The target was a diguanylate cyclase domain-containing protein from Clostridioides difficile, and the site lay where one of its helices met neighbouring loops.

The target's sequence, which may cover only one domain: MDSETGLRNLKIFYNDVNMEISKSIRHNTDFSLMIVKLPYYGNLQTIFGENKTNKIVKYIGSNIIECTRNEDIIYSLQKDMIGILMPNTSLEGSKVVKDRIKKRIKELNLDLNNRGKYVNIDVKIAFLQYKSSFGDSINFKNIVEEELQYDV

The starting binder, a 68-residue minibinder with three helices: DFRREVRIVRTKFRAVLTLLGYPDDLHDIGRDELEELLEEYVESADDEEERERRRRIVAVVFEEIINQ

In silico complex, binder last:
Amino acid sequence: MDSETGLRNLKIFYNDVNMEISKSIRHNTDFSLMIVKLPYYGNLQTIFGENKTNKIVKYIGSNIIECTRNEDIIYSLQKDMIGILMPNTSLEGSKVVKDRIKKRIKELNLDLNNRGKYVNIDVKIAFLQYKSSFGDSINFKNIVEEELQYDV
Amino acid sequence: DFRREVRIVRTKFRAVLTLLGYPDDLHDIGRDELEELLEEYVESADDEEERERRRRIVAVVFEEIINQ
């Protein structure tokens, strides 16, 4: 478990995705992986320090949980990346979840400098429905992560 | 080198300012607000020697932003 967020960590993520691949094959079911990234994490860390920046990521994670189903599993993949494993979820279902997360995060108002100037932080989101050509959990994560460059 | 560090900090700070909702020309940010935001960078330093180095960087970054 990740001690700062209480979310499952990257090691658990890889194990869980490999198990989901096995279950998907056995039961001929769909599943999807989503990655949510806070842009400018390094810049925020440099200017505001690590503690404030990590509180922002934790707050984003809490709000993502509100946008997901009980069967969805949420992970801290790295300090600026949250993963969402979505069993029994197609590409179309994943798009609905992305849109919900984008709206929820866009409506957040953060008072980063304690002066009552609230900011809207936009996140980058990528998702794919698993297919066997993606290979194992490591390859699947890398492929989804590469899709982040296309989210505006 | 000092000039390189100023450019790095200015670039990183402009990315943060964009995220905070200030436009590219920065005409909406007040002088006091800009100073306070740059002070966060100074105050995040680990020791007083680094804080003093950052104060010199921030002084140049502040002037470059205000005078554009």

The site included the target's helical residues Asn43, Leu44, Thr46, Ile47 and Phe48, along with loop residues from Leu38 to Tyr40 and between Leu112 and Asp122. Every structure and every change in binding described here was predicted by computation, not measured. Each design was made from, and compared with, the best one so far, called the baseline. Changes always refer to binder residues.

The first design combined Lys12→Ile, Glu40→Asp and Val58→Ala, one change in each helix. Its predicted affinity for the target decreased. Neither it nor the starting binder could be placed reliably on the target, so no contacts explained the decline.

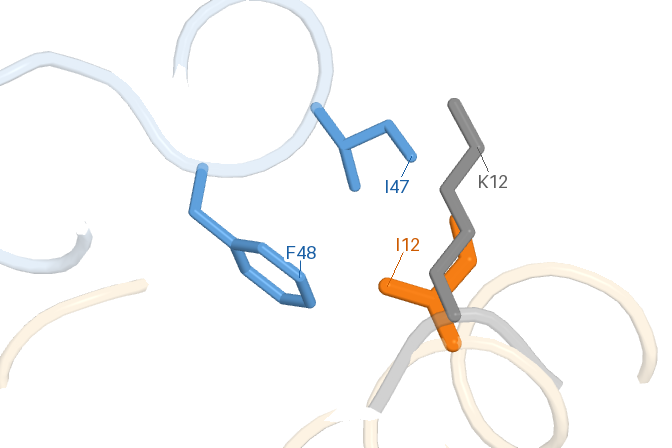
Lys12→Ile is shown near target Ile47 and Phe48, with the old binder laid onto the new placement, the old side chain gray, the new one orange and target residues blue. In every panel, a dashed line is a polar contact in that particular model; the text counts only contacts that most of the models share.

The second design carried Leu19→Met in helix 1, Tyr22→Trp in the following loop and Glu33→Gln in helix 2. What these changes did to modelled binding was weaken it. The binder's position remained uncertain, leaving no structural explanation.

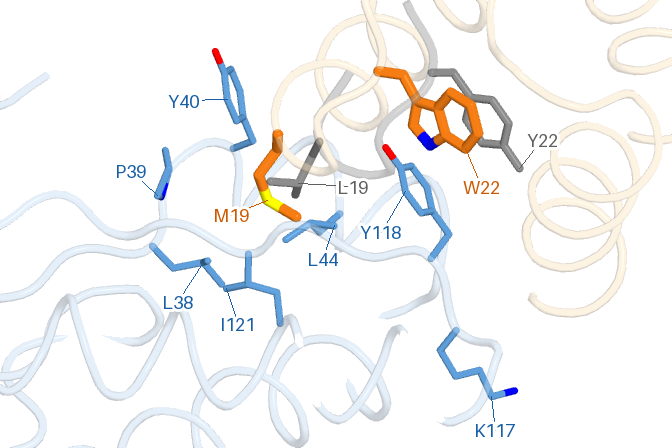
Leu19→Met and Tyr22→Trp are shown with target Pro39, Tyr40, Lys117 and Tyr118.

The third design paired Lys12→Ile with Leu37→Ile in helix 2. Its computed engagement of the target waned. Again there was no trustworthy interface to inspect, and the starting binder stayed the baseline.

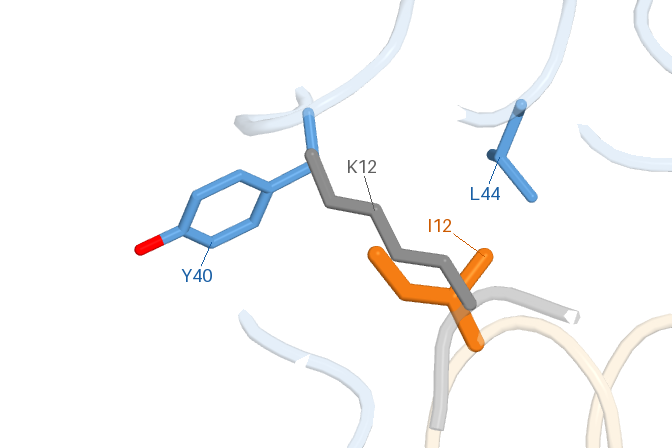
Lys12→Ile appears near target Tyr40 and Leu44, with the old binder laid onto the new placement.

Next came Leu19→Tyr in helix 1 with Ser44→Val in helix 2. This variant's predicted affinity increased greatly, and it became the baseline. The binder now took up a well-defined position. Its Tyr19 rested against target Pro39, Tyr40 and Ile121 and hydrogen-bonded to the backbone of Asp122, while its Val44 met target Phe48 and Gly49. An aromatic ring and a small hydrophobic branch plausibly supplied two anchors, although their contributions could not be separated.

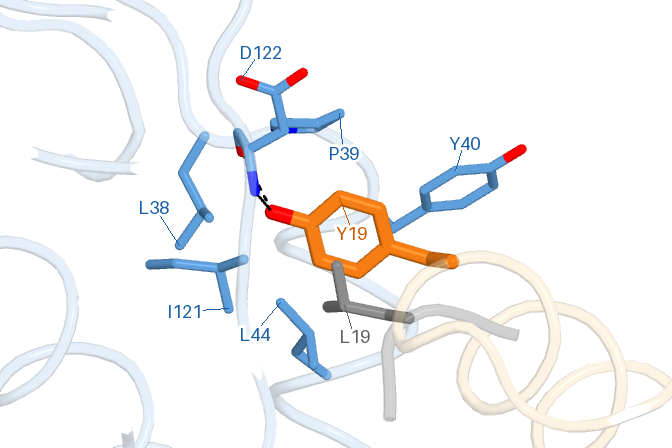
Leu19→Tyr is shown among target Pro39, Tyr40, Ile121 and Asp122.

Lys12→Tyr and Leu20→Phe were then made together in helix 1. Their predicted effect on binding was to weaken it sharply. In the baseline, binder Lys12 had touched target Asn43 and hydrogen-bonded to Thr46, and binder Leu20 had nestled against target Phe48, Leu112 and Val119. With two new rings, the binder no longer had a reliable placement, and neither change could be blamed alone.

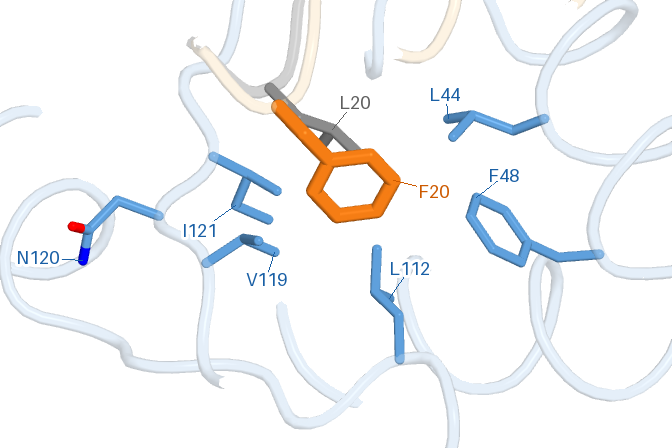
Leu20→Phe is overlaid on the baseline's placement beside target Phe48, Leu112 and Val119.

Another helix 1 design combined Phe13→Gln, Tyr19→Phe and Leu20→Arg. Modelled engagement of the target fell steeply, and the binder's position became uncertain. Binder Phe13 had leaned on target Ile47, so two hydrophobic contact residues turned polar or charged just as position 19 lost its hydroxyl. Burying arginine in the former leucine's nonpolar surroundings may have been costly, but it was not tested alone.

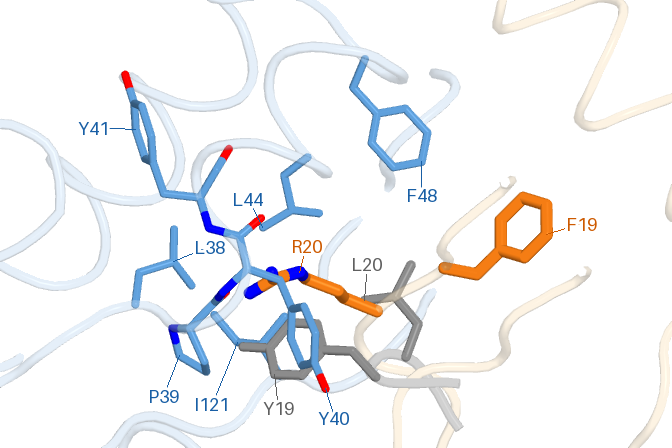
Leu20→Arg and Tyr19→Phe are overlaid on the baseline's placement near target Pro39, Tyr40, Leu44 and Phe48.

The next design joined Ala15→Asp and Leu20→Phe in helix 1 with Glu36→Asp in helix 2. Its predicted affinity increased, and all three changes were carried forward. Binder Asp15 kept alanine's contact with target Tyr40 and added a hydrogen bond to Asn43. Binder Phe20 reached target Leu44 and Leu110 in place of Phe48, retaining Leu112 and Val119. Binder Asp36 formed a salt bridge with target Arg115, which the longer glutamate had only touched. Any of these could have outweighed binder Tyr19's lost contact with target Ile121.

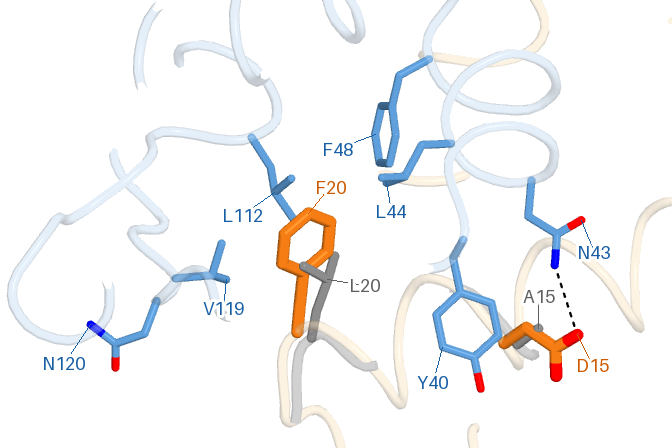
Leu20→Phe and Ala15→Asp are shown with target Tyr40, Asn43, Leu44, Leu112 and Val119.

Asp15→Asn and Tyr19→Glu followed. What the pair did to computed binding was weaken it greatly, leaving no dependable arrangement of the complex. Binder Asp15 and Tyr19 had both touched target Tyr40, and each had made a hydrogen bond to the target. Asparagine can still hydrogen-bond, so trading the ring for a flexible acid seemed the likelier cause.

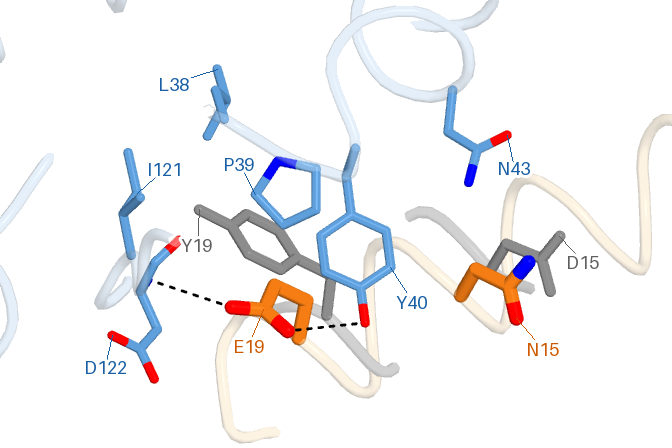
Tyr19→Glu and Asp15→Asn appear with target Pro39, Tyr40, Asn43 and Asp122.

Glu33→Arg was tried alone in helix 2. Predicted engagement of the target waned markedly. The glutamate had formed a salt bridge with target Lys117, whereas arginine touched that lysine without pairing with it. Binder Tyr19 gained contacts with target Leu38 and Ile121, and binder Phe20 lost target Leu110, but the simplest reading was that charge attraction had become repulsion.

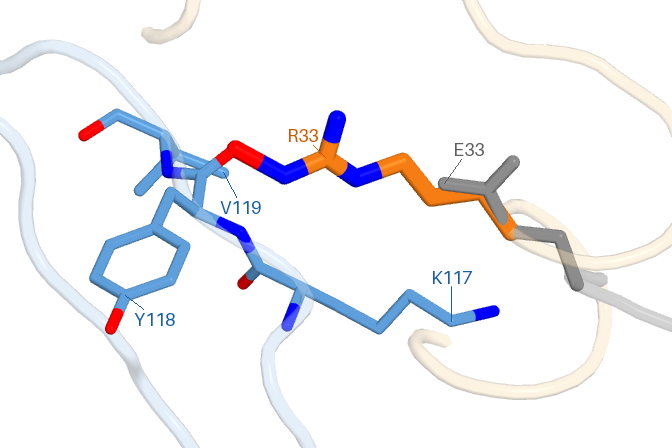
Glu33→Arg is shown beside target Lys117, Tyr118 and Val119.

Phe20→Met was then paired with Glu40→Ala. The variant's computed affinity decreased greatly. Methionine touched target Phe48, Leu112 and Val119 but missed Leu44 and Leu110, which the ring had reached. Binder Glu40 had lain against target Phe48 and Asn113 and formed a salt bridge with Lys52, while alanine only grazed target Ile47. Binder Tyr41 also lost its backbone hydrogen bond to that isoleucine, so losses on both helices probably contributed.

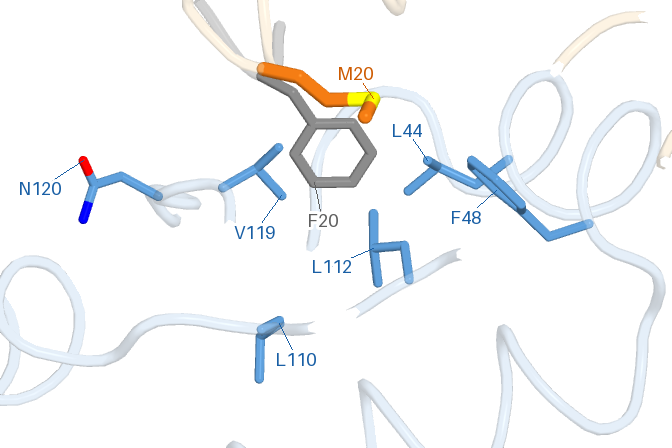
Phe20→Met is shown among target Leu44, Phe48, Leu110, Leu112 and Val119.

Another design carried only Asp36→Lys. Its predicted effect was to weaken binding. Lysine still touched target Arg115, but the aspartate's salt bridge was gone. As at binder position 33, this suggested that the target's positively charged loop preferred an acidic partner.

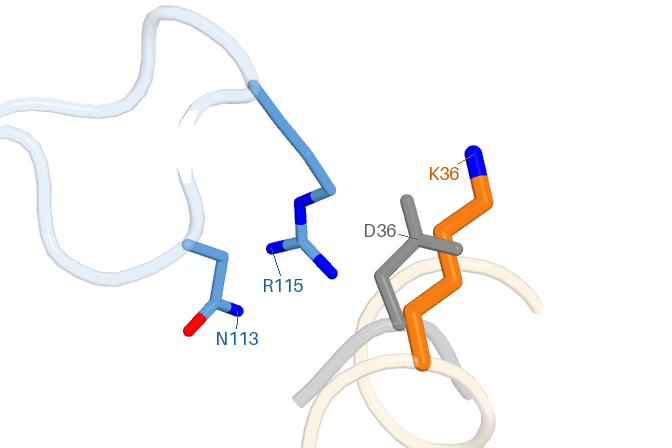
Asp36→Lys appears beside target Asn113 and Arg115.

Phe20→Tyr added a single hydroxyl to the baseline. Modelled engagement of the target waned. The ring left target Leu110, Leu112 and Val119 for Leu38, Pro39 and Ile121, and the tyrosine hydrogen-bonded to the Pro39 backbone. Meanwhile, binder Asp15 and Tyr19 lost their hydrogen bonds to target Asn43 and Asp122. Satisfying the new polar group apparently came at its neighbours' expense.

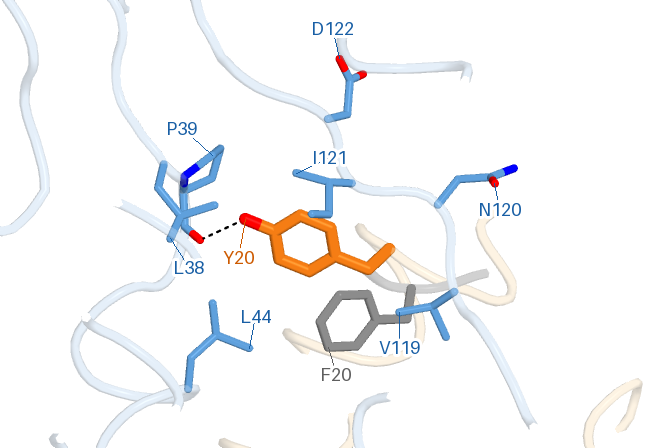
Phe20→Tyr is shown with target Leu38, Pro39, Leu44 and Ile121.

Lys12→Ile was next made by itself. The variant's predicted affinity increased, and it became the baseline. Isoleucine kept lysine's contacts with target Asn43, Thr46 and Ile47, though not its hydrogen bond to Thr46. Among nearby shifts, binder Val16, Tyr19 and Phe20 picked up target Ile47, Ile121 and Phe48, respectively, while binder Asp15 lost its hydrogen bond. A compact hydrophobic side chain probably suited this face of the target helix. In the earlier designs containing it, the accompanying changes or the unsettled interface may have hidden that benefit.

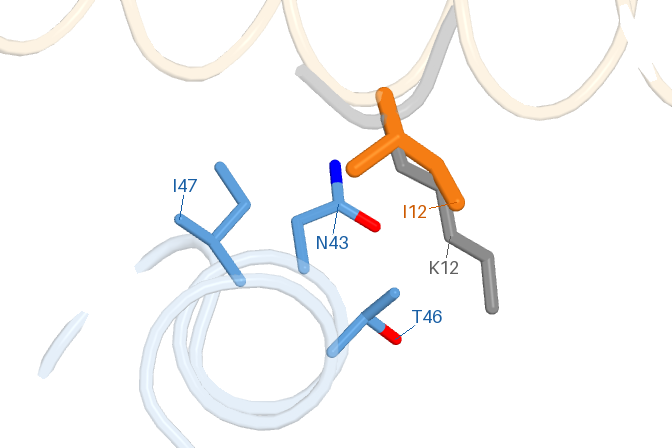
Lys12→Ile is shown against target Asn43, Thr46 and Ile47.

The following design made the single change Tyr19→Ile. What it did to computed binding was weaken it severely. Isoleucine still reached target Pro39, Tyr40 and Ile121, added Leu44, and hydrogen-bonded to Asp122 through its backbone. However, binder Ile12 lost target Thr46, binder Leu37 lost target Ile47, and binder Glu39 lost its salt bridge to target Arg115. The shorter side chain may have preserved its own contacts by shifting the rest of the binder.

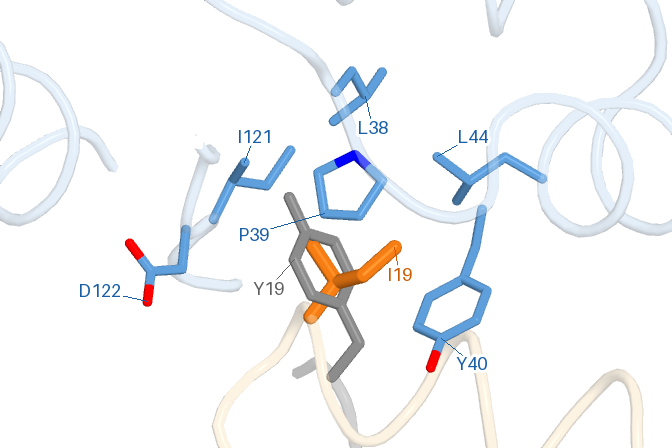
Tyr19→Ile appears among target Pro39, Tyr40, Leu44, Ile121 and Asp122.

Phe20→Ala, Leu37→Met and Glu40→Lys came together. Predicted engagement of the target dropped steeply, and the binder could not be positioned with confidence. All three original residues had touched target Phe48. Alanine removed most of a large hydrophobic side chain, and lysine reversed the charge that had paired with target Lys52. Either might have been damaging, and the methionine's part was unknown.

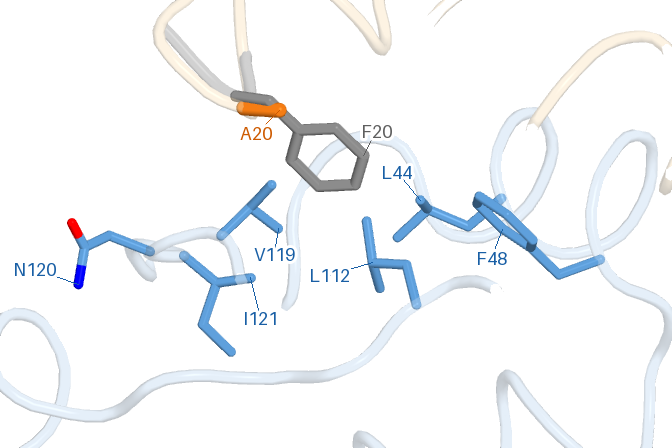
Phe20→Ala is shown with target Leu44, Phe48, Leu112 and Val119.

Another design combined Phe20→Tyr, Asp36→Ser and Arg54→Pro. Its computed affinity decreased greatly, with no reliable placement. In this baseline, binder Asp36 had touched target Arg115 and formed a salt bridge with Lys117, a pairing serine cannot make. Binder Arg54 had only brushed target Thr46, but proline lacks the backbone amide hydrogen that helices use and may have disturbed helix 3. These possible costs could not be separated from the tyrosine's.

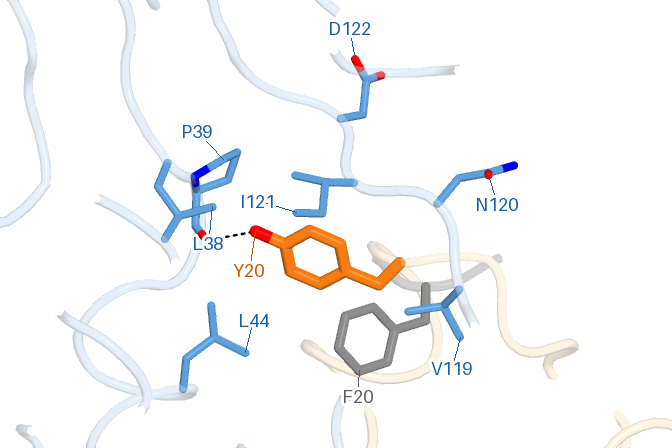
Phe20→Tyr appears near target Pro39, Leu44, Val119 and Ile121.

Ile8→Glu, Glu40→Ser and Val58→Ala then altered one position in each helix. Their predicted effect was to strengthen binding, and all three entered the baseline. Position 40 exchanged its contact with target Phe48 and salt bridge with Lys52 for a hydrogen bond to the backbone of Ile47. Binder Val44 gained target Gly49, while binder Tyr41 lost its packing against target Ile47. The small serine may have let helix 2 sit more snugly. Positions 8 and 58 made no lasting contact with the target before or after, though they could have acted through the binder's fold.

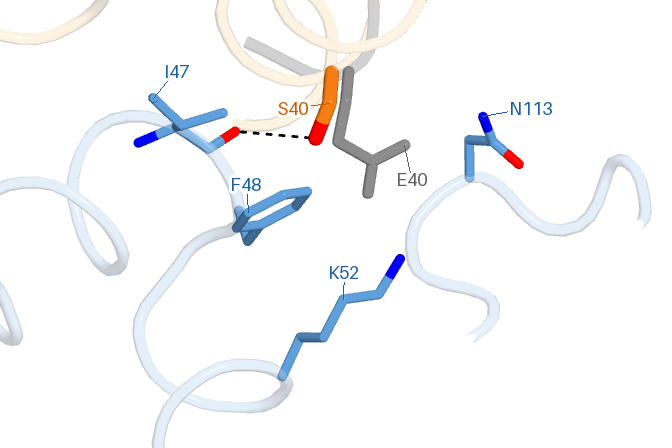
Glu40→Ser is shown with target Ile47, Phe48, Lys52 and Asn113.

Ile12→Leu was paired with Phe20→Tyr. Modelled engagement of the target waned. Leucine retained contact with target Asn43 and Ile47, adding Thr46 and a hydrogen bond from its own backbone to Asn43. Tyrosine again turned toward the backbone of target Pro39, abandoning Phe48, Leu112 and Val119, and binder Tyr19 again lost its hydrogen bond to target Asp122. The repeated pattern pointed to position 20 as the likelier cause.

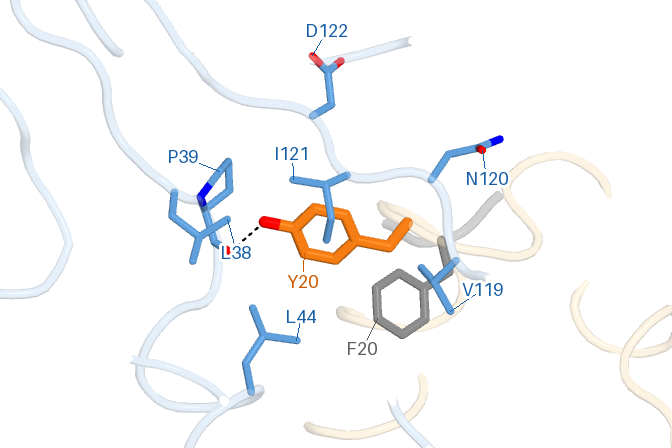
Phe20→Tyr is shown beside target Leu38, Pro39, Ile121 and Asp122.

Tyr19→Arg was tried alone. The variant's predicted affinity decreased greatly. Arginine kept target Tyr40 but lost Pro39, Ile121 and Asp122, forming a backbone hydrogen bond with Asn120 instead. As with isoleucine here, binder Leu37 and Glu39 lost their contacts with target Ile47 and Arg115, suggesting that the tyrosine helped position helix 2 as well.

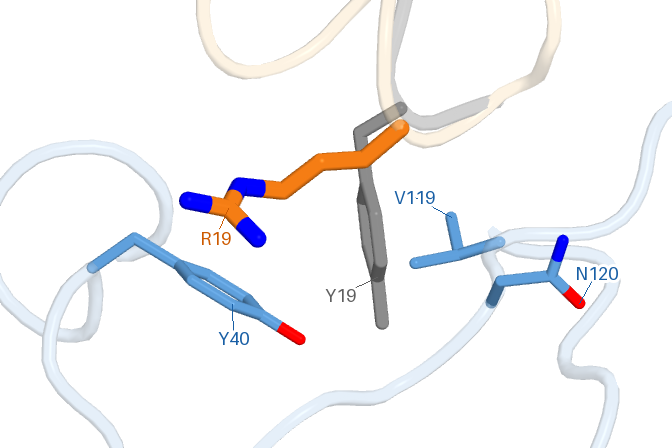
Tyr19→Arg appears near target Tyr40, Val119 and Asn120, with the old binder laid onto the new placement.

The best design overall carried Ile8→Glu, Lys12→Ile, Ala15→Asp, Leu19→Tyr, Leu20→Phe, Glu36→Asp, Glu40→Ser, Ser44→Val and Val58→Ala. It had a confidently modelled interface and was predicted to bind far better than the starting binder.

Its sequence: DFRREVREVRTIFRDVLTYFGYPDDLHDIGRDELEDLLESYVEVADDEEERERRRRIAAVVFEEIINQ

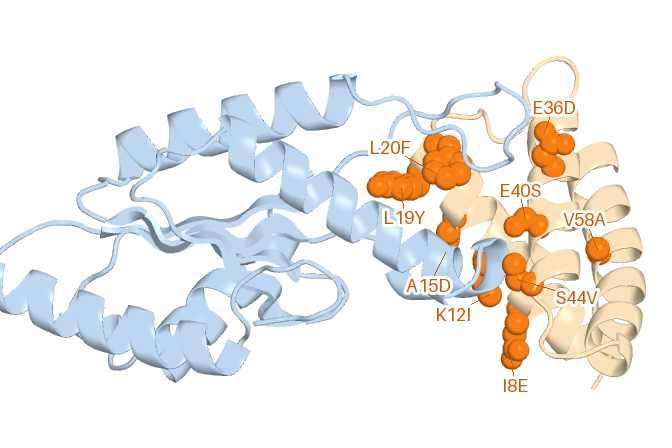
The whole complex is shown with the target pale blue, the binder pale orange and side chains that differ from the start as orange spheres.

Against this target, the predictions favored two adjacent aromatic residues on binder helix 1. Tyr19 covered target Pro39, Tyr40 and Ile121 and hydrogen-bonded to the backbone of Asp122, while binder Phe20 occupied the hydrophobic patch of target Leu44, Phe48, Leu112 and Val119. The binder's nonpolar Ile12, Phe13, Val16 and Leu37 gathered around target Ile47, and its Asp15 met target Tyr40.

On helix 2, the predictions favored acids facing the target's basic loop, with binder Asp32 pairing with target Lys117, and binder Asp36 and Glu39 with target Arg115. Farther along, the binder's small polar Ser40 and the backbone of its Tyr41 hydrogen-bonded to the backbone of target Ile47, and its hydrophobic Val44 lay against target Phe48 and Gly49. Binder Asp15, Ser40 and Val44 arrived only alongside other changes, so their individual value remained less certain.

The predictions argued most clearly against replacing binder Tyr19 with isoleucine or arginine, adding a hydroxyl to its Phe20, or putting a positive charge at its positions 33 or 36. Methionine, alanine or arginine at position 20 and proline in helix 3 were also disfavored, though only in combination with other changes.